Mutating a nanobody against a TACK group ATPase

The target was an ATPase from the TACK group of archaea, or possibly a single domain of it.

Target sequence: MVVKVVKRNGSVEEFAREKLVTSILKTGSDLCTARELAEEVERHFAGRDEVKSEEIRSKVLELLKEKDVRLYENWIVYDRAVKKRL

Starting nanobody, numbered sequentially along the chain: QVQLVESGGGSVQAGGSLRLSCVASGDISDLDLLGWFRQAPGKEREGVAALDTFFDDTYYADSVKGRFTVSLDNAKNTVYLQMNSLKPEDTALYYCAADEYGGPGGLGESEYKYWGQGTQVTVSA

Co-folded model of the target and the binder:
Amino acid sequence: MVVKVVKRNGSVEEFAREKLVTSILKTGSDLCTARELAEEVERHFAGRDEVKSEEIRSKVLELLKEKDVRLYENWIVYDRAVKKRL
Amino acid sequence: QVQLVESGGGSVQAGGSLRLSCVASGDISDLDLLGWFRQAPGKEREGVAALDTFFDDTYYADSVKGRFTVSLDNAKNTVYLQMNSLKPEDTALYYCAADEYGGPGGLGESEYKYWGQGTQVTVSA
């Protein structure tokens, strides 16, 4: 069963591992690590019908911090630099 | 593949406002990263604002925080940049950019595959 990702604006799309791999690579990870972490995220949410994009983001960050804190910090630096006001 | 066409540029006095539009060919919902860049004369092109629709994050350069807002209208296949409280330093050629994949680094131009031709914004003192 394909997990659905629910975005904040209410739109829904199918979970695509390739999107996670690409996002993790942007932190400076090698491809093997990016694939490994993306697979682990997919396994974590296996059995869910729907998952919020926030939950996926939080899990990715958790695994990055556990695997290599430098990659986690790279993501946080990019994210912190220019957050929109709420 | 994907074509991006900007519009809405022009001349305005300092303190004024402009809204830039960027229309994408195809379905903009297939593009998870949408961004605005600018290049002032004699300077490097810099990221201004970006929208990551996969993780639902937005990014703004420090120089434009609180003044510029990026937004998306899926029905119109258009991403917008609302620019308020414009300053002469905002004068630049503004580019729309997009990529299929989101993630961190949305203000880095190397993250974007597709680019528009640019629209000029000129802010007079």

None of these binders was made or tested, and all structures and effects on binding are predictions.

The first step was L107M, in the binder's CDR3 loop, and the variant's affinity was estimated to be higher than that of the starting design. L107 had rested against target V82, whereas methionine only grazed it. Elsewhere, binder F55 gained packing on target I56, while the backbone hydrogen bonds from binder Y101 to target K26 and from binder G102 to target S23 disappeared, as did the packing of binder E111 on K26. These contacts did not readily explain the gain. The L107M variant became the parent, the design on which further mutations were made.

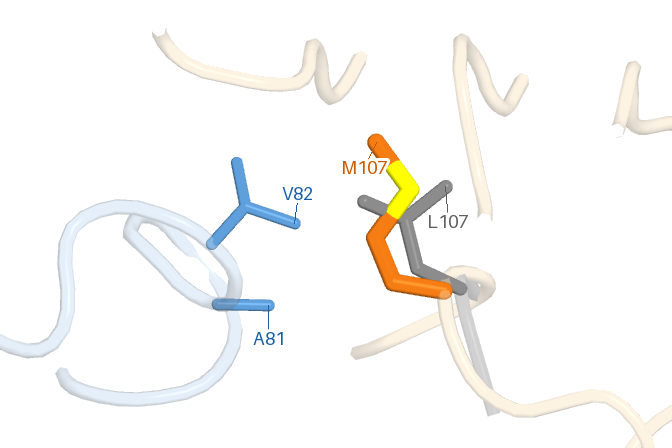
L107M beside target A81 and V82, with the old side chain in gray, the new one in orange and target residues in blue. Throughout, dashed lines are the polar contacts of just the one model drawn; only those that persist from model to model count as bonds in the text.

The next step, Y101H in CDR3, was predicted to preserve affinity. Histidine lay against target T22 just as tyrosine had, and the position regained its backbone hydrogen bond to target K26. A smaller, more polar ring apparently served about as well as the original, and the parent was kept.

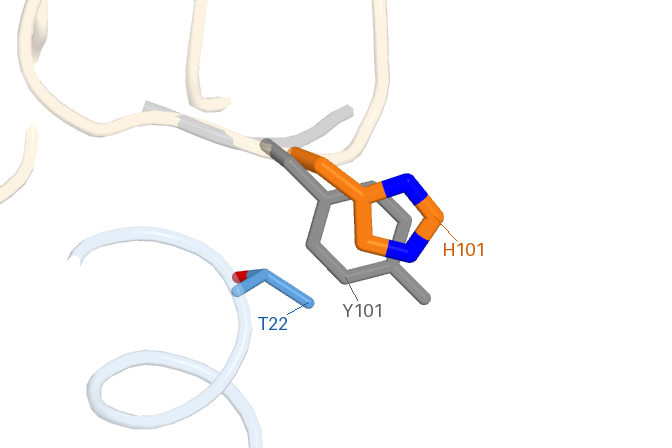
Y101H next to target T22.

After F54L, in CDR2, the computed affinity was lower. Phenylalanine had packed against target E13, K19 and L20, while leucine made only glancing contact with target K7, K19, L20, S23 and S53. Binder T53 picked up packing and a hydrogen bond with target K7, but binder F55, Y59 and P104 lost their packing on target I56, Y78 and S23, respectively. Leucine is also hydrophobic, so what it probably lacked was the reach and broad, flat face of the ring. F54 stayed.

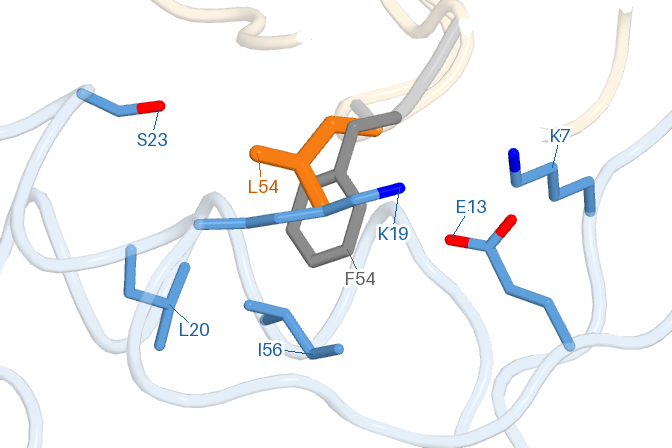
F54L among target K7, E13, K19, L20, S23 and I56.

With G102S, in CDR3, the modelled complex was about as tight as the parent's. Serine kept glycine's backbone hydrogen bond to target K26 and bonded to target S23 through both backbone and side chain. Binder D30 also gained a backbone hydrogen bond to target K19, binder F54 reached target I56, and binder D56 formed a salt bridge with target R8. Against this, binder D32 and F54 stopped packing on K19. The gains and losses may have cancelled, particularly since polar groups must give up bonds to water in order to bond with each other. The mutation was not carried forward.

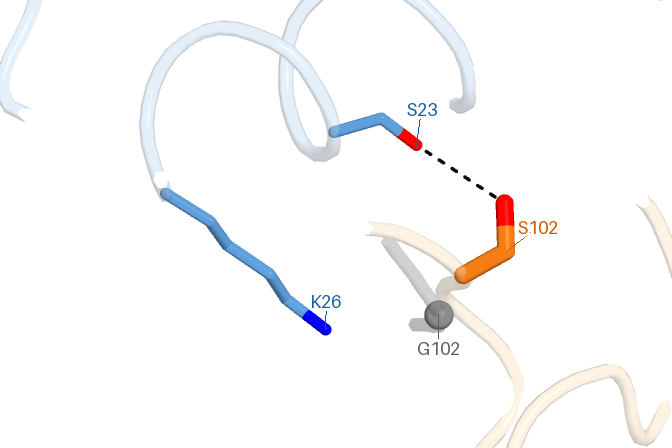
G102S with target S23 and K26.

Once P104L was made in CDR3, the binder was expected to grip the target far more loosely than the parent did. Proline had nestled against target S23, K26, W75 and Y78. The leucine variant could not be placed reliably on the target, so its contacts were unknown. Proline's compact ring sits well against aromatic side chains and restrains the backbone, and leucine may have sacrificed both the fit and the loop shape. The parent retained P104.

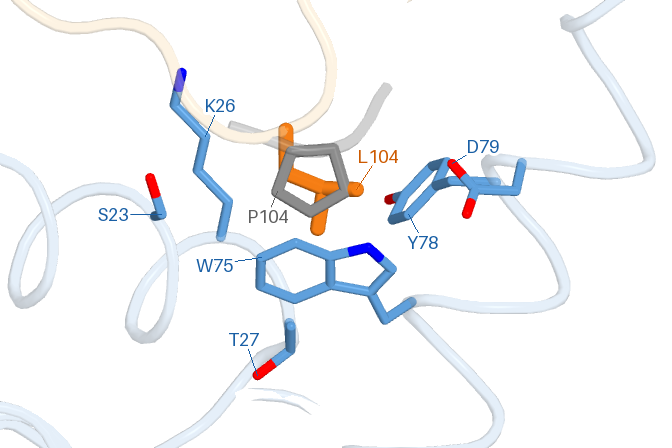
P104L with nearby target S23, K26, W75 and Y78.

The calculations indicated that Y101L was neutral toward complex formation. Where tyrosine had packed on target T22, leucine merely brushed T22 and K26, and the binder shifted its position. Binder D32 lost its packing on target K19, and binder D56 lost a hydrogen bond to the backbone of target R8, while binder D57 moved away from the like charge of target D79. Close packing at position 101 seemed to be dispensable. The parent was unchanged.

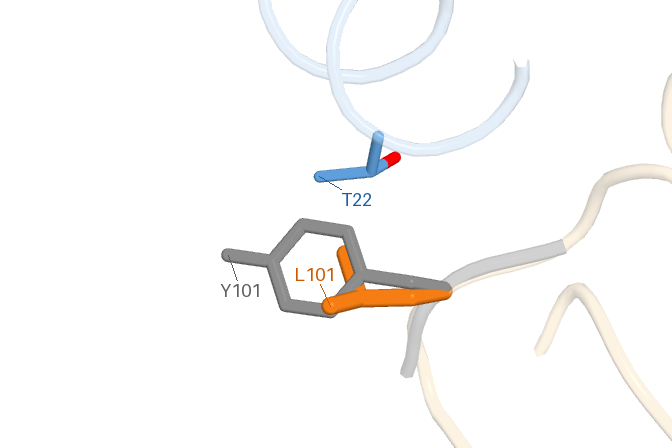
Y101L beside target T22.

The affinity of the CDR2 variant D57W was estimated to be lower than the parent's. Aspartate had packed against target R57 and formed a salt bridge with it, although it also lay near the negatively charged target D79. Tryptophan removed that repulsion and spread across target R57, W75 and D79, but gave up the salt bridge. Binder Y59 also came away from target Y78. The charge pair was probably worth more than the added surface, and D57 was kept.

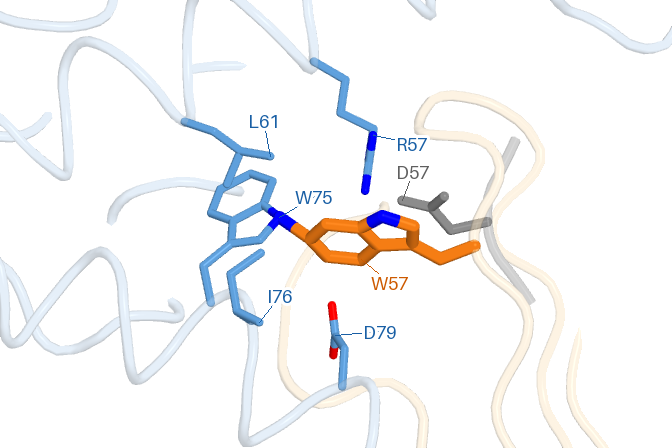
D57W near target R57, L61, W75, I76 and D79.

Variant Y101I was classed as affinity-preserving in the predictions. Isoleucine extended the packing from target T22 alone to K19, T22, S23 and K26 along the same helix, and its backbone hydrogen-bonded to K26. Other contacts were traded: binder F54 left target K19 for K7 and I56, while binder F55 lost I56. Neither leucine's sparse contact nor isoleucine's broad contact had changed the outcome, which suggested that this side chain contributed little. The parent kept its tyrosine.

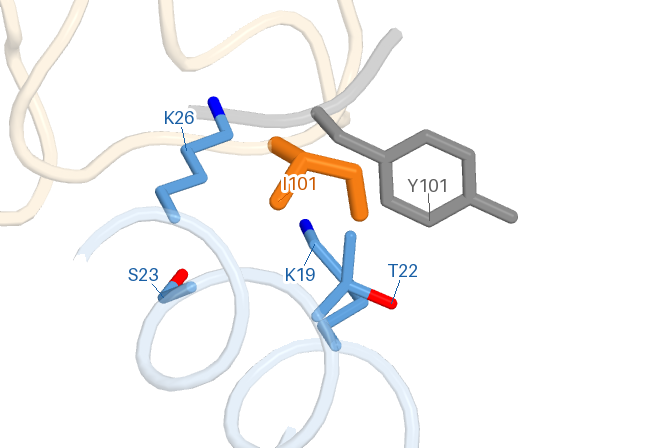
Y101I alongside target K19, T22, S23 and K26.

After F55T, in CDR2, the predicted affinity was far lower. The phenylalanine ring had lain against target L20, I56, R57 and W75, a largely nonpolar patch to which arginine can contribute the carbon stretch of its side chain. No trustworthy bound arrangement emerged for the threonine variant. A short, branched, polar residue presumably could not cover that surface, and the mutation was discarded.

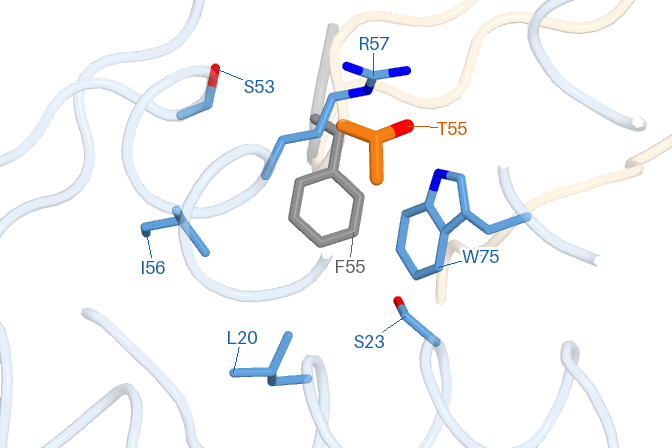
F55T with surrounding target L20, I56, R57 and W75.

The complex bearing F55Y was predicted to be about as tight as the parent's. Tyrosine stayed against target R57 and W75, and exchanged packing on target L20 and I56 for packing and a hydrogen bond with target S23. Read together with the threonine result, this implied that the large aromatic ring was what mattered, and that a hydroxyl on it could be accommodated without net benefit. F55 remained in the parent.

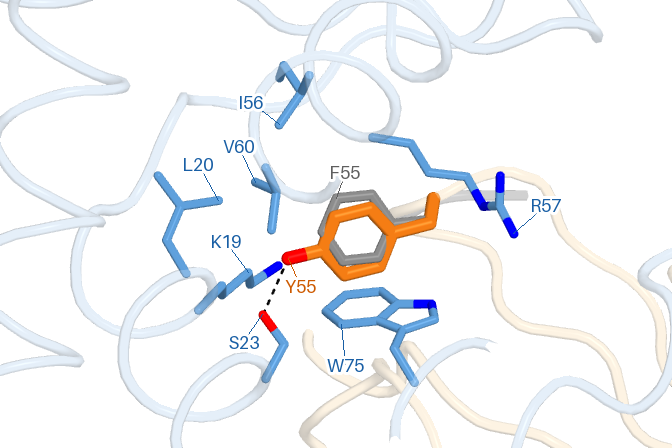
F55Y among target L20, S23, I56, R57 and W75.

With D57S in place, the binder was expected to hold the target more loosely than the parent did. Serine could not supply the charge that aspartate had paired with target R57, and the modelled complex was too uncertain for new contacts to be read. A large and a small uncharged residue had now both fallen short, which strengthened the inference that the salt bridge mattered. The mutation was dropped.

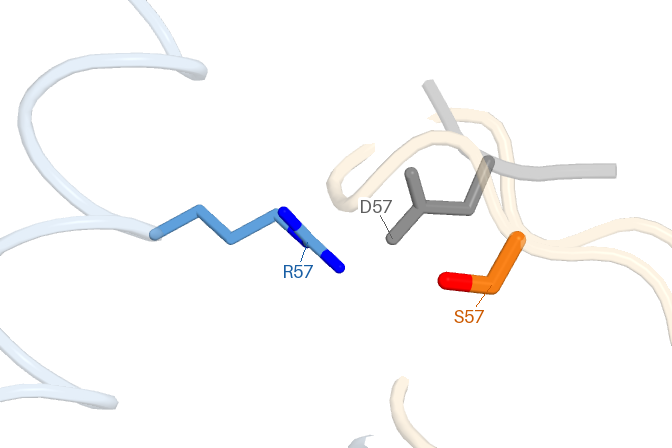
D57S next to target R57.

The calculations indicated that P104F strongly disfavored complex formation. An aromatic ring might seem a natural partner for target W75 and Y78, but proline's contacts with them, and with target S23 and K26, gave way to a complex that could not be modelled with confidence. As with leucine, extra bulk or a less restrained backbone was a plausible cause, and these steps could not separate the two. Proline stayed.

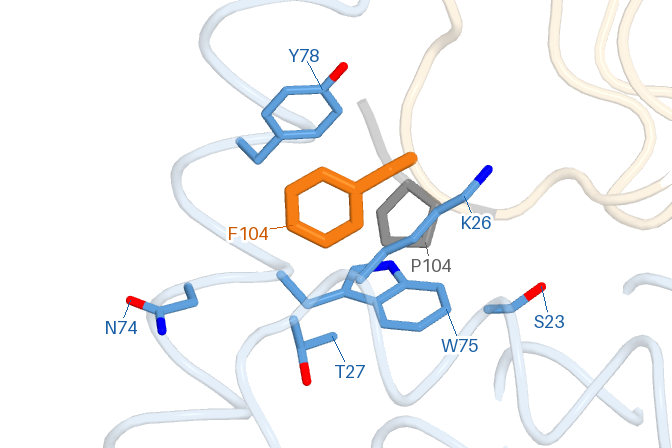
P104F with target S23, K26, T27, N74, W75 and Y78.

The G102P variant's affinity was estimated to be far higher than the parent's. Glycine had offered only a backbone hydrogen bond to target K26. Proline kept it, added one to target S23 and packed against target K19, and the binder settled into a shifted position. Binder D30 gained a backbone hydrogen bond to K19, binder F54 moved from K19 to target I56, and binder D56 formed a salt bridge with target R8. Binder D32 and F55 lost their packing on K19 and I56, respectively.

Most of these changes had also accompanied G102S, with no predicted benefit. The likelier explanation therefore lay in what proline alone provided: a ring that could rest on the lysine side chain and stiffen the loop, reducing the flexibility lost on binding. This variant, carrying L107M and G102P, became the parent.

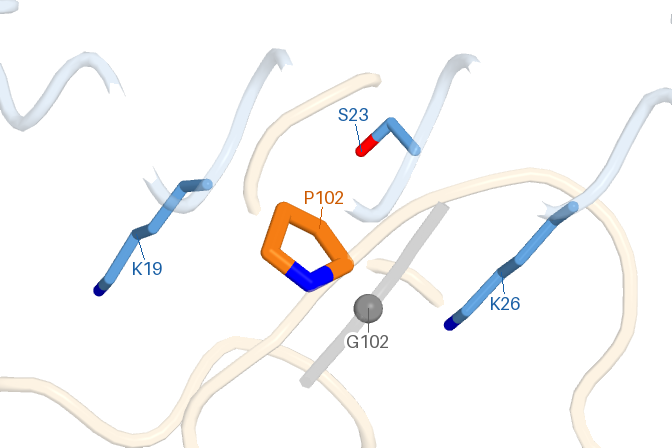
G102P beside target K19, S23 and K26.

Variant D56E, in CDR2, was predicted to be affinity-lowering. Aspartate had packed on target R8 and formed a salt bridge with it. Glutamate kept both interactions and added packing on target K7, backbone-mediated hydrogen bonding with R8 and a hydrogen bond to target S53. The contacts did not account for the loss, although a longer, more flexible side chain may have cost more to hold in place. D56 was retained.

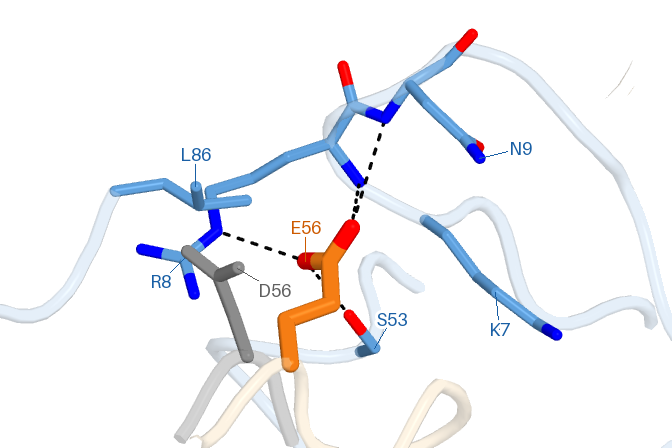
D56E near target K7, R8, N9 and S53.

After T53I, also in CDR2, the computed affinity was higher. Threonine had only skimmed target K7, isoleucine did the same, and no contacts changed elsewhere, so the interface offered no clear reason. Both residues branch next to the backbone, and the larger, nonpolar isoleucine may have supported the loop better from within the binder. T53I joined L107M and G102P in the new parent.

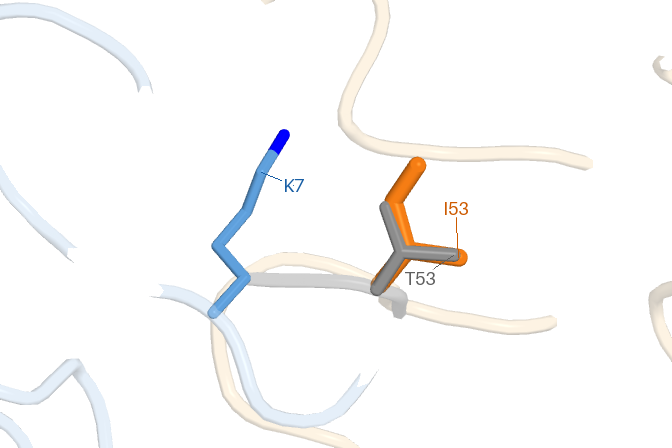
T53I next to target K7.

D56E was then made on this parent, and the modelled complex was far looser. Glutamate again preserved aspartate's packing and salt bridge with target R8, and it hydrogen-bonded to the R8 backbone. This time it lacked the contacts with target K7 and S53 and came close to the like charge of target E54. That repulsion may have deepened the loss, but it could not explain the earlier one. The shorter acid seemed to fit better in both settings, and the mutation was left out.

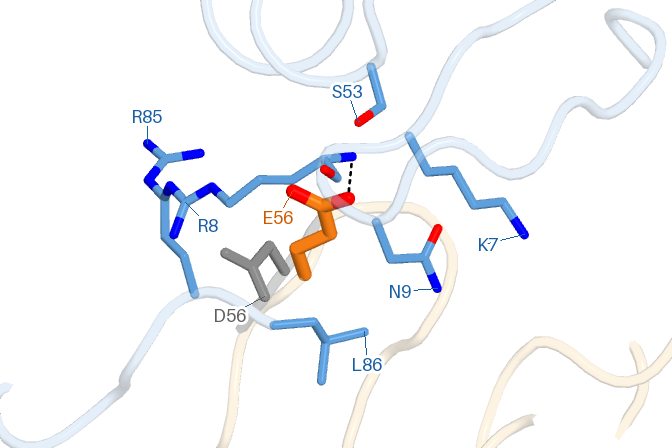
D56E with target K7, R8, N9, S53, R85 and L86.

The best design overall carried T53I, G102P and L107M. It was predicted to bind far better than the starting nanobody, with moderate confidence in its modelled interface.

Final sequence: QVQLVESGGGSVQAGGSLRLSCVASGDISDLDLLGWFRQAPGKEREGVAALDIFFDDTYYADSVKGRFTVSLDNAKNTVYLQMNSLKPEDTALYYCAADEYPGPGGMGESEYKYWGQGTQVTVSA

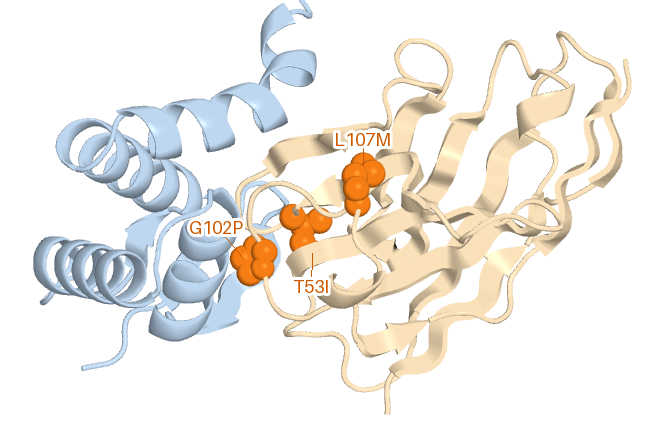
The whole final complex, with the target in pale blue, the binder in pale orange and the side chains changed by T53I, G102P and L107M as orange spheres.

For this target, the predictions favored a CDR2 that combined aromatic packing with short acidic side chains. Binder F54 lay against target V5, E13, S53 and I56 in the final model, and position 55 needed a ring, either phenylalanine or tyrosine, against target R57 and W75. Binder D56 and D57 paired with target R8 and R57. Binder D32 and E111 continued that charge pattern, the former with target K7 and K19 and the latter with target K26, though neither was mutated.

In CDR3, the predictions favored compact, rigid prolines, at 102 along the target helix bearing K19, S23 and K26, and at 104 against target W75 and Y78. Binder position 101 accepted both aromatic and aliphatic residues, while isoleucine at 53 and methionine at 107 helped despite little direct contact. The changes to avoid were smaller, nonaromatic residues at 54 or 55, a longer acid at 56, loss of the negative charge at 57, and bulky replacements for the proline at 104.